The nanobody in this study covered a mixed surface on an SH3 domain-containing protein from Rhodocyclales. A proline-containing loop lay near a short helix, with hydrophobic side chains and a pair of glutamates completing the site. None of the binders was made or tested, and all structures and binding effects are predictions.

Target sequence: MRRLSFAIALLCSMTSASALEFVSLANNAIVLDANSRLAKPQFILLKGTPVEQLVVLESWVKLREASGGIGWVERSAISATRSVIVTAPTADVRQAATPDAPVVFSVTRDLLLEPVDKPVGPWIKVRHRDGRSGFIEVRAVWGL

Starting nanobody: EVQLVESGGGLVQAGGSLRLSCVASGIGPLSDLVAWYRQPPGNERDWVATIFDGITAYADSVKGRFTVSRDNAKNTLYLQMNSLEPEDTATYYCWDSKRAIWGQGTLVTVSS

A model of the two together, with the target as the first chain:
């Protein structure tokens, strides 16, 4: 009798879609424990760091970072630019998507890389800030 | 707490079949990019199969014999292994890209 309007309202409010699960920070940001400028600081993320959007509000985003940390930033701190972060202690970036390909360069934990294409099997093509590019194993990065 | 738990390993004769499962527990569903890896005794962990956004890929050594699939309602990743060979003996691990974690592993032993 009165059930339809409440269910529709709840579904509409809960169905706000995010086109991108992973985004990056537009600037260095303090991650807060609530969606308020008066909330407690928890940790800092650097510009370009990939984050997973968990909740997207008009002015705030709840995010998760590679170590599993969760908190809130202002929406203006979010960029739609994609990024990945190296989580392996070391990893090689290779000329081709095969373990036998020559290494172009090596990377270490916390380096930021630009994903160029979608993953193919266990490989993703990435570009370094200095313009070099190649294939890194997906298990060595976070942000996909 | 977020965990990946593999199960379904065991001892099987060559030519046999096993089905492995990997259940994600904790906050949120399995990521769109999930994979199976294996570590043969005394060797490095090697890629086996990936499912990403519904698209599957396989290592050459397992193509046609192994099938990766997922059940989103059960938050579970599967690996169906048919026509098993002694070379398939390994500890099998699942990997979830957005959790950036591994499971504990499940041992598969294929006897000749």
């Amino acid at each position: 009798m009165r059930r339809l309007s409440f269910a529709i309202a709840l579904l509409c409010s809960m169905t706000s879609a995010s086109a991108l699960e992973f985004v990056s920070l537009a600037n260095n940001a303090i991650v807060l424990d609530a969606n308020s400028r008066l909330a407690k600081p928890q940790f800092i993320l650097l510009k370009g760091t990939p984050v997973e959007q968990l909740v997207v509000l008009e002015s705030w985003v709840k995010l998760r970072e590679a170590s599993g940390g969760i908190g809130w930033v202002e929406r203006s701190a979010i960029s739609a630019t994609r990024s990945v972060i190296v989580t392996a202690p070391t990893a090689d970036v290779r000329q081709a998507a095969t373990p036998d390909a020559p290494v172009v360069f090596s990377v270490t934990r916390d380096l930021l890389l630009e994903p160029v294409d979608k993953p193919v099997g266990p490989w993703i093509k990435v570009r370094h800030r200095d313009g070099r590019s190649g294939f890194i194993e997906v298990r060595a990065v976070w942000g996909l | 707490e977020v965990q990946l738990v593999e199960s379904g390993g065991g001892l099987v004769q060559a030519g046999g079949s096993l089905r492995l499962s990997c259940v994600a527990s904790g906050i949120g569903p399995l990521s769109d990019l999930v994979a199976w890896y294996r570590q043969p005794p005394g060797n490095e962990r090697d890629w086996v199969a990936t499912i990403f956004d519904g698209i599957t890929a396989y290592a050459d050594s397992v193509k046609g014999r192994f099938t990766v699939s997922r059940d989103n309602a059960k938050n579970t990743l599967y690996l169906q292994m048919n026509s098993l060979e002694p070379e398939d003996t390994a500890t099998y691990y699942c990997w979830d890209s957005k959790r950036a974690i591994w499971g504990q592993g499940t041992l598969v032993t294929v006897s000749s």

Residues are numbered sequentially along each chain, not by an antibody scheme. Each round altered the current lead, initially the starting design, and was compared with it.

## Round 1: positions 52 and 55

Two CDR2 residues changed: phenylalanine 52 to glutamine and isoleucine 55 to valine. Phe52 had rested against the target's Lys118 and Pro119, while Ile55 had no lasting contact. Predicted affinity decreased, and the variant could not be placed reliably on the target. Aromatic rings pack well against proline and lysine's carbon chain, which a polar amide may have done less well.

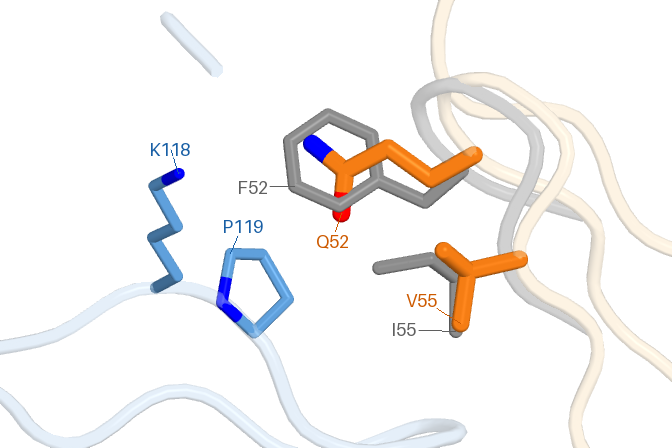
Glutamine 52 and valine 55 on the earlier pose, with target Lys118 and Pro119 (old side chains gray, new orange, target blue). Only one of the repeated predictions is pictured each time, with dashes for its possible hydrogen bonds; the description keeps to bonds found in a majority of the models.

## Round 2: positions 52, 57, 95 and 97

This round changed phenylalanine 52 to leucine and alanine 57 to serine in CDR2, and tryptophan 95 to tyrosine and serine 97 to lysine in CDR3. On the target, Phe52 had covered Lys118 and Pro119, Ala57 grazed Gly121, Trp95 lay against Val138 and Arg139, and Ser97 brushed Trp142 and Leu144. The combination was predicted to weaken binding. Its pose was uncertain, but two smaller packing residues and a new charge near Arg139 were all plausible costs.

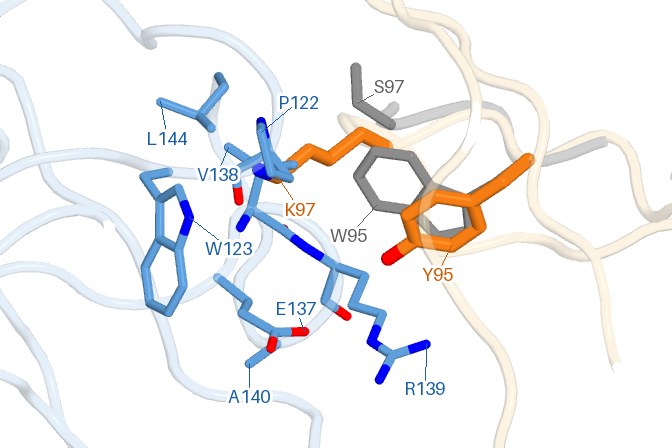
Tyrosine 95 and lysine 97 on the earlier pose, near target Val138, Arg139 and Leu144.

## Round 3: positions 50 and 57

The substitutions were threonine 50 to lysine and alanine 57 to asparagine. Both CDR2 residues had lightly touched the target's Gly121, and Thr50 also reached Pro122. Predicted affinity was lower, and no dependable binding mode emerged. A long, charged lysine may have fitted poorly against this uncharged stretch of loop.

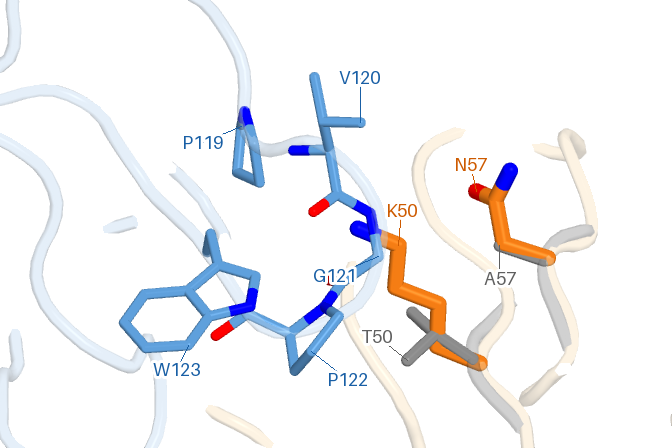
Lysine 50 and asparagine 57 on the earlier pose, beside target Gly121 and Pro122.

## Round 4: positions 52 and 99

Next came phenylalanine 52 to methionine, at the contact with target Lys118 and Pro119, and arginine 99 to leucine, where CDR3 skimmed target Trp142. The pair was predicted to weaken binding and left the pose unresolved. Methionine is hydrophobic but flexible, so it may have been a poor stand-in for a flat ring.

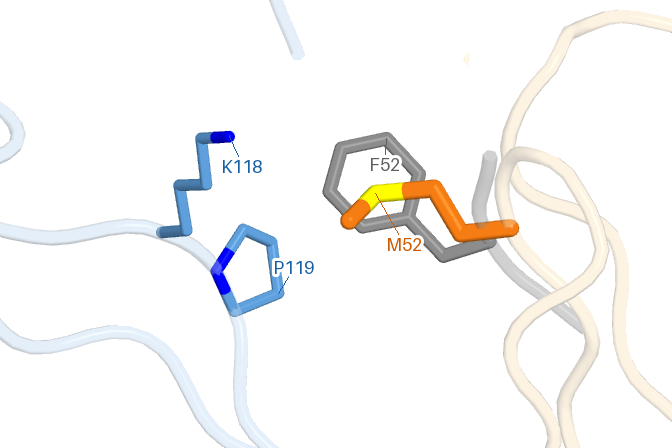
Methionine 52 on the earlier pose, with target Lys118 and Pro119.

## Round 5: positions 97 and 100

CDR3 received serine 97 to glycine and alanine 100 to glycine. Ser97 had brushed the target's Trp142 and Leu144, and Ala100 had packed against Trp142. Predicted affinity fell, with no trustworthy pose. Glycine removes side-chain contact and frees the backbone, so the loop may have become harder to order.

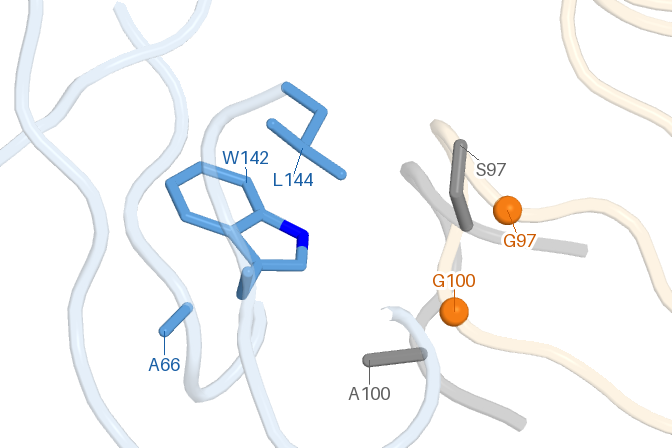
Glycines 97 and 100 near target Trp142 and Leu144.

## Round 6: positions 52 and 100

This variant combined phenylalanine 52 to alanine with alanine 100 to aspartate. The old residues had met the target at Lys118 and Pro119, and at Trp142, respectively. Predicted affinity was lower, and the nanobody's placement was unclear. Removing a ring and putting a charge beside tryptophan could each have been unfavorable.

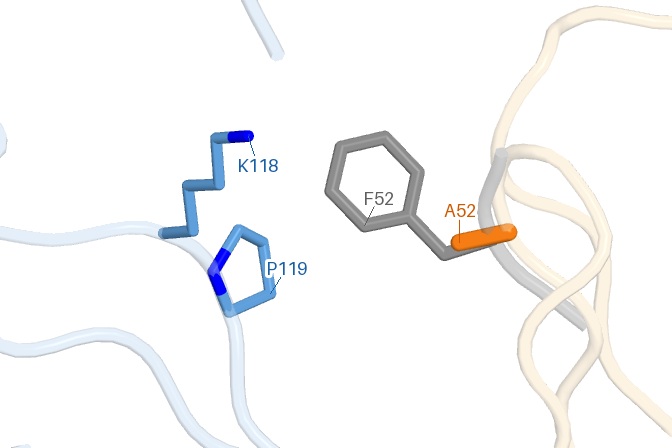
Alanine 52 on the earlier pose, facing target Lys118 and Pro119.

## Round 7: positions 27 and 97

Here the changes were isoleucine 27 to threonine in CDR1 and serine 97 to isoleucine. Ile27 had just reached the target's Arg64, and Ser97 its Trp142 and Leu144. These were predicted to weaken binding, so the starting design remained the current lead. The pose was again unreliable, though branched isoleucine may have crowded the space at 97.

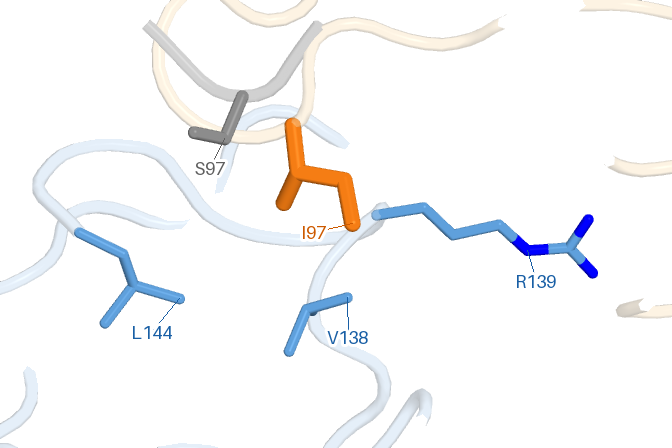
Isoleucine 97 on the earlier pose, among target Val138, Arg139 and Leu144.

## Round 8: positions 57 and 97

The substitutions were alanine 57 to tyrosine and serine 97 to asparagine. Their contacts with the target had been marginal, at Gly121 for Ala57 and at Trp142 and Leu144 for Ser97. Predicted affinity increased greatly, and both were carried forward.

Tyr57 lay across the target's Val120 and Gly121, and the binder's Thr50 now packed on Gly121 too. Asn97 added light touches with target Val138 and Val141. Glycine leaves backbone exposed for a ring to cover, which may have helped, although the two substitutions' contributions could not be separated.

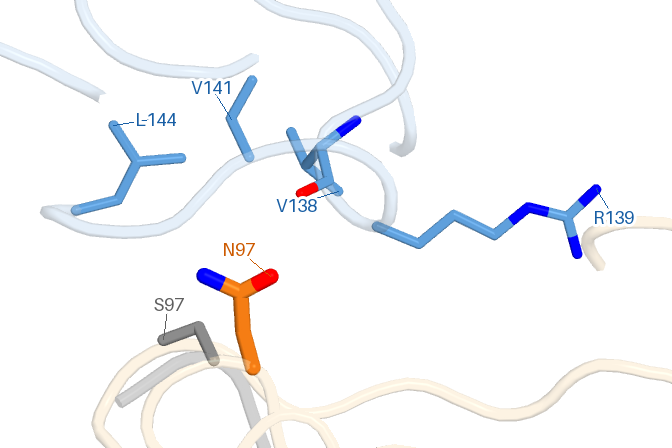
Asparagine 97 with target Val138, Arg139, Val141 and Leu144.

## Round 9: positions 50, 52, 97 and 98

This round made threonine 50 to glycine, phenylalanine 52 to leucine, asparagine 97 to valine and lysine 98 to tyrosine. The first two had packed on the target's 118–121 loop, and Asn97 had grazed its Val138 region. Lys98, in CDR3, had formed salt bridges with target Glu21 and Glu52, packed on Phe22 and made a backbone hydrogen bond with Trp142.

Predicted affinity dropped sharply, and no pose was convincing. Tyrosine cannot form salt bridges, a likely cost alongside reduced packing on the loop.

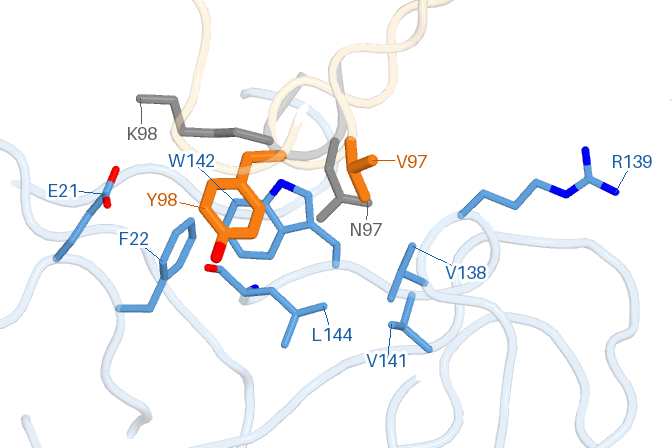
Tyrosine 98 and valine 97 on the earlier pose, near target Glu21, Phe22, Val138 and Trp142.

## Round 10: positions 33 and 52

The changes were leucine 33 to phenylalanine in CDR1 and phenylalanine 52 to tyrosine. Leu33 had packed on the target's Pro119, Val138 and Leu144, and Phe52 on Lys118 and Pro119. The pair was predicted to strengthen binding and entered the current lead.

Both rings kept those partners, and Asn97 settled against target Val138. The binder's Asp32 no longer sat near the like-charged target Glu21, though Lys98 lost its bridge to target Glu52. Fuller packing was a plausible explanation.

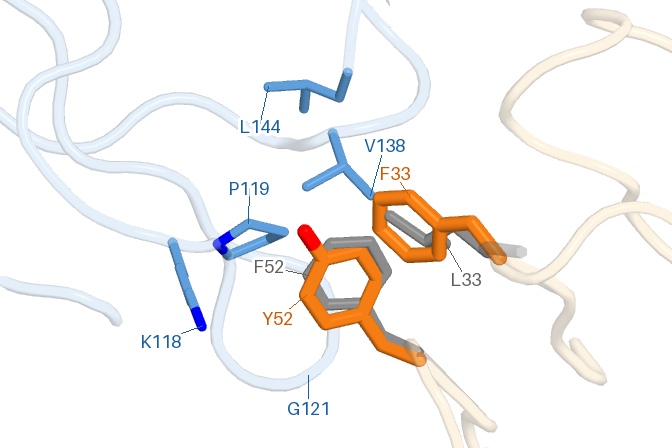
Phenylalanine 33 and tyrosine 52 with target Lys118, Pro119, Val138 and Leu144.

## Round 11: positions 53 and 99

Neither residue in this round had a steady target contact: aspartate 53 to leucine in CDR2, and arginine 99 to tyrosine. Predicted affinity decreased. Leu53 found no partner, and Tyr99 only grazed target Arg64. Lys98 regained target Glu52 but left Phe22, and Asn97 stopped packing on target Val138, suggesting an indirect cost.

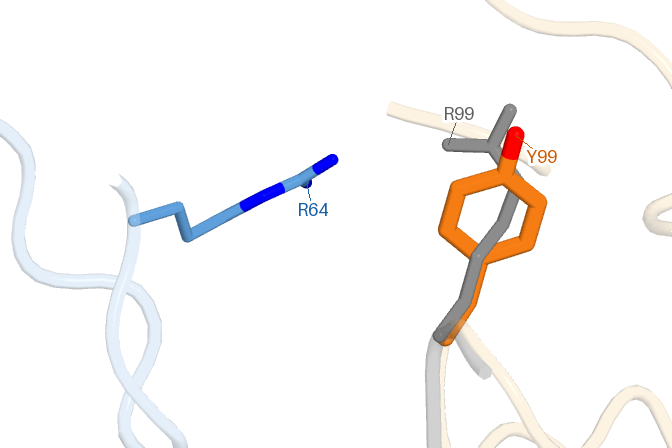
Tyrosine 99 near target Arg64.

## Round 12: positions 28, 29, 50 and 99

This variant carried glycine 28 to asparagine and proline 29 to leucine in CDR1, threonine 50 to serine, and arginine 99 to tyrosine. Only Thr50 had held a steady contact, with target Gly121. Predicted affinity was higher, and all four were kept.

Asn28 and Leu29 stayed clear of the target, while Ser50 skimmed its Gly121 and Tyr99 its Arg64. Elsewhere, Asp53 formed a salt bridge with target Lys118, and Asn97 hydrogen-bonded to the target's Val141 backbone. These gains may have outweighed Asp32's return toward target Glu21, Phe33's departure from target Leu144 and the loss of framework Arg45's backbone bond with target Arg139. Since Tyr99 also appeared in round 11, its own value remained unclear.

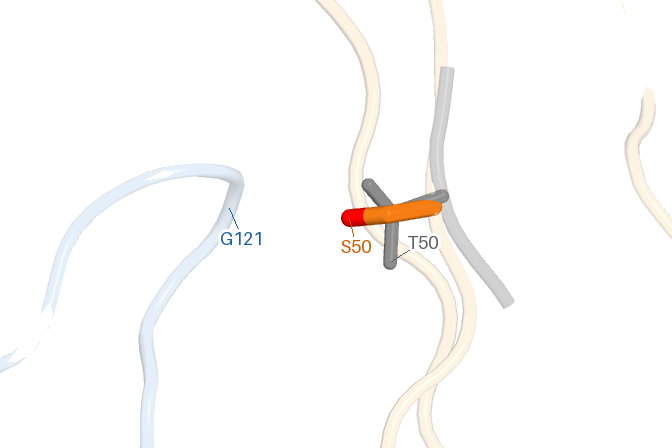
Serine 50 beside target Gly121.

## Round 13: positions 33, 50, 57 and 98

The substitutions were phenylalanine 33 to methionine, serine 50 to threonine, tyrosine 57 to asparagine and lysine 98 to histidine. On the target, Phe33 had covered Pro119 and Val138, Ser50 grazed Gly121, Tyr57 spanned Val120 and Gly121, and Lys98 once more bridged both glutamates. Predicted affinity was far lower.

Met33 and Thr50 kept similar contacts, but Asn57 lost target Val120, and Asn97 lost its Val138 packing and Val141 bond. His98 made new contacts, including a hydrogen bond to target Glu52, but no salt bridges. Mostly neutral histidine probably suited the acidic pair less well.

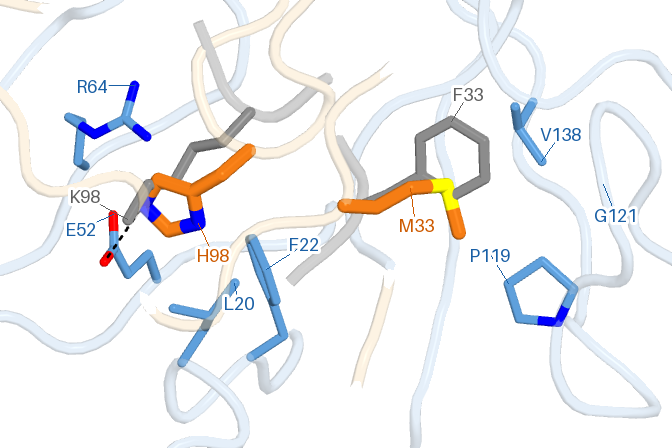
Histidine 98 and methionine 33 with target Phe22, Glu52, Pro119 and Val138.

## Round 14: positions 50, 52, 57 and 99

This round tried serine 50 to threonine, tyrosine 52 to tryptophan, tyrosine 57 to phenylalanine and tyrosine 99 to phenylalanine. Tyr52 had touched the target's Lys118, Pro119 and Leu144, Ser50 and Tyr57 the loop around Gly121, and Tyr99 just the edge of Arg64. The set was predicted to weaken binding severely.

Direct contacts changed little, except that Trp52 missed target Leu144. However, Asp53 lost its salt bridge, and Asn97 again lost its Val138 packing and Val141 bond. Even conservative substitutions may have shifted neighboring residues out of position.

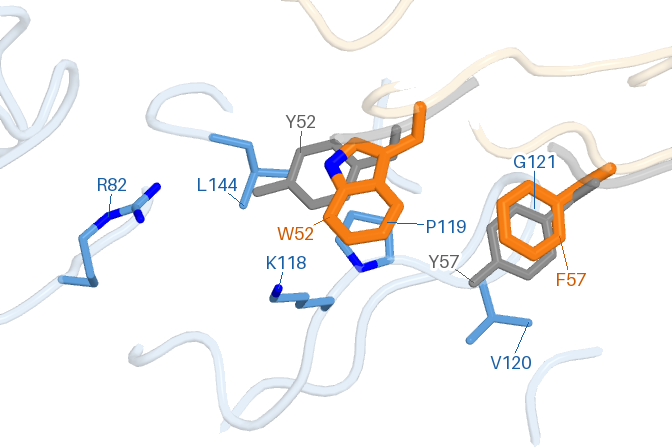
Tryptophan 52 and phenylalanine 57 along target Lys118 to Gly121.

## Round 15: positions 32 and 33

CDR1 received aspartate 32 to histidine and phenylalanine 33 to valine. Asp32 had sat near the target's Glu21, and Phe33 against Pro119 and Val138. Predicted affinity was essentially unchanged, and the current lead stayed.

Both new residues packed on target Leu144, and His32 hydrogen-bonded to its backbone. Tyr52 gained a bond to the target's Gly121 backbone. These gains and the relief of charge repulsion may have balanced the loss of Phe33's contacts, Asp53's salt bridge and Asn97's packing.

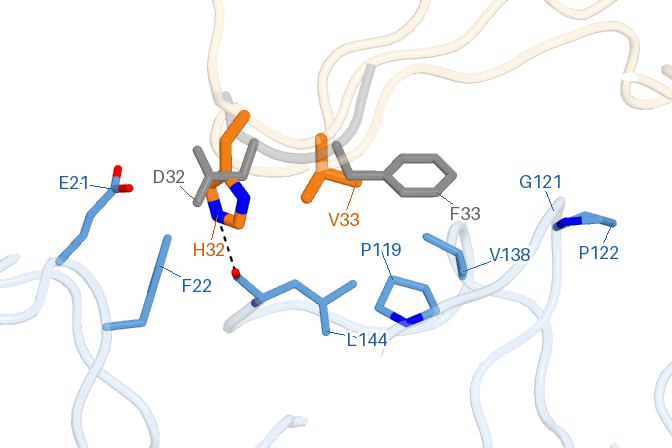
Histidine 32 and valine 33 with target Glu21, Pro119, Val138 and Leu144.

## Round 16: positions 33 and 98

The changes were phenylalanine 33 to arginine, at the target's Pro119 and Val138, and lysine 98 to arginine, at its two glutamates and Phe22. Predicted affinity decreased steeply.

Arg98 kept both salt bridges but left target Phe22. Arg33 moved to target Leu144, bonding to its backbone while approaching the positively charged Arg82, and Asn97 lost its Val138 packing. Repulsion and reduced packing were likely contributors.

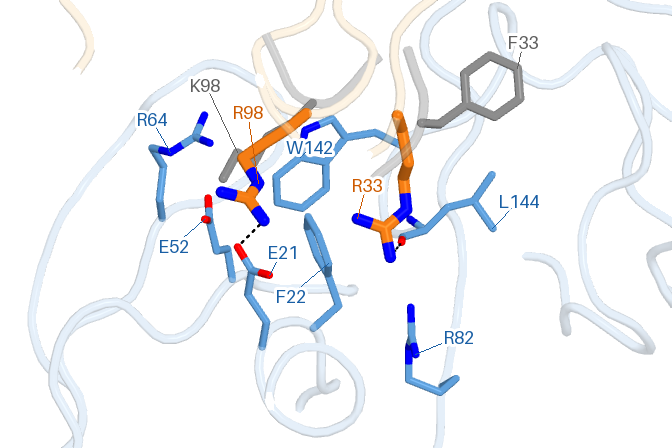
Arginines 33 and 98 with target Glu21, Phe22, Glu52, Arg82 and Leu144.

## What the predictions favor

The best design came from round 12, with a confidently modelled interface and far higher predicted affinity than the start.

Final nanobody: EVQLVESGGGLVQAGGSLRLSCVASGINLLSDFVAWYRQPPGNERDWVASIYDGITYYADSVKGRFTVSRDNAKNTLYLQMNSLEPEDTATYYCWDNKYAIWGQGTLVTVSS

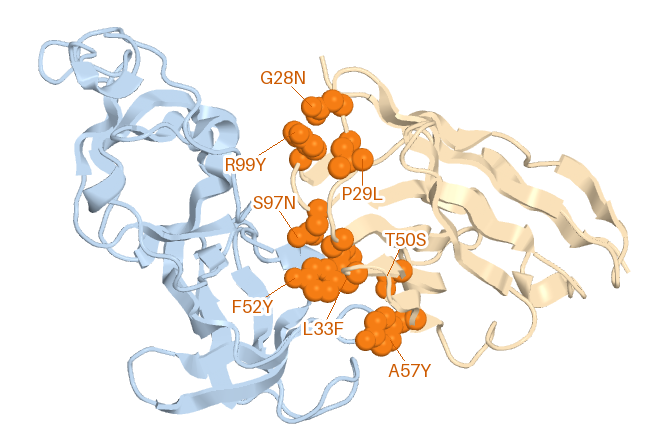
The final complex, with the target pale blue, the binder pale orange and side chains that differ from the start as orange spheres.

Because substitutions always came in groups, these preferences are inferences. The predictions favor rings on the target's 118–122 loop: Tyr52 on Lys118 and Pro119, Tyr57 on Val120 and Gly121, and framework Trp47 on Gly121 and Pro122. Phe33 links that loop to target Val138, while the binder's Tyr37, Trp95 and Trp102 pack around target Arg139.

Among polar residues, they favor Asn97, whose compact amide suits the target backbone at Val138 and Val141, Lys98 for target Glu21 and Glu52, and Asp53 for target Lys118. Position 50 appears to suit a small hydroxyl-bearing side chain.

They argue against nonaromatic residues or bulky tryptophan at 52, against glycine, lysine or branched hydrophobic residues at 97, against replacing Lys98, and against a positive charge at 33, near target Arg82.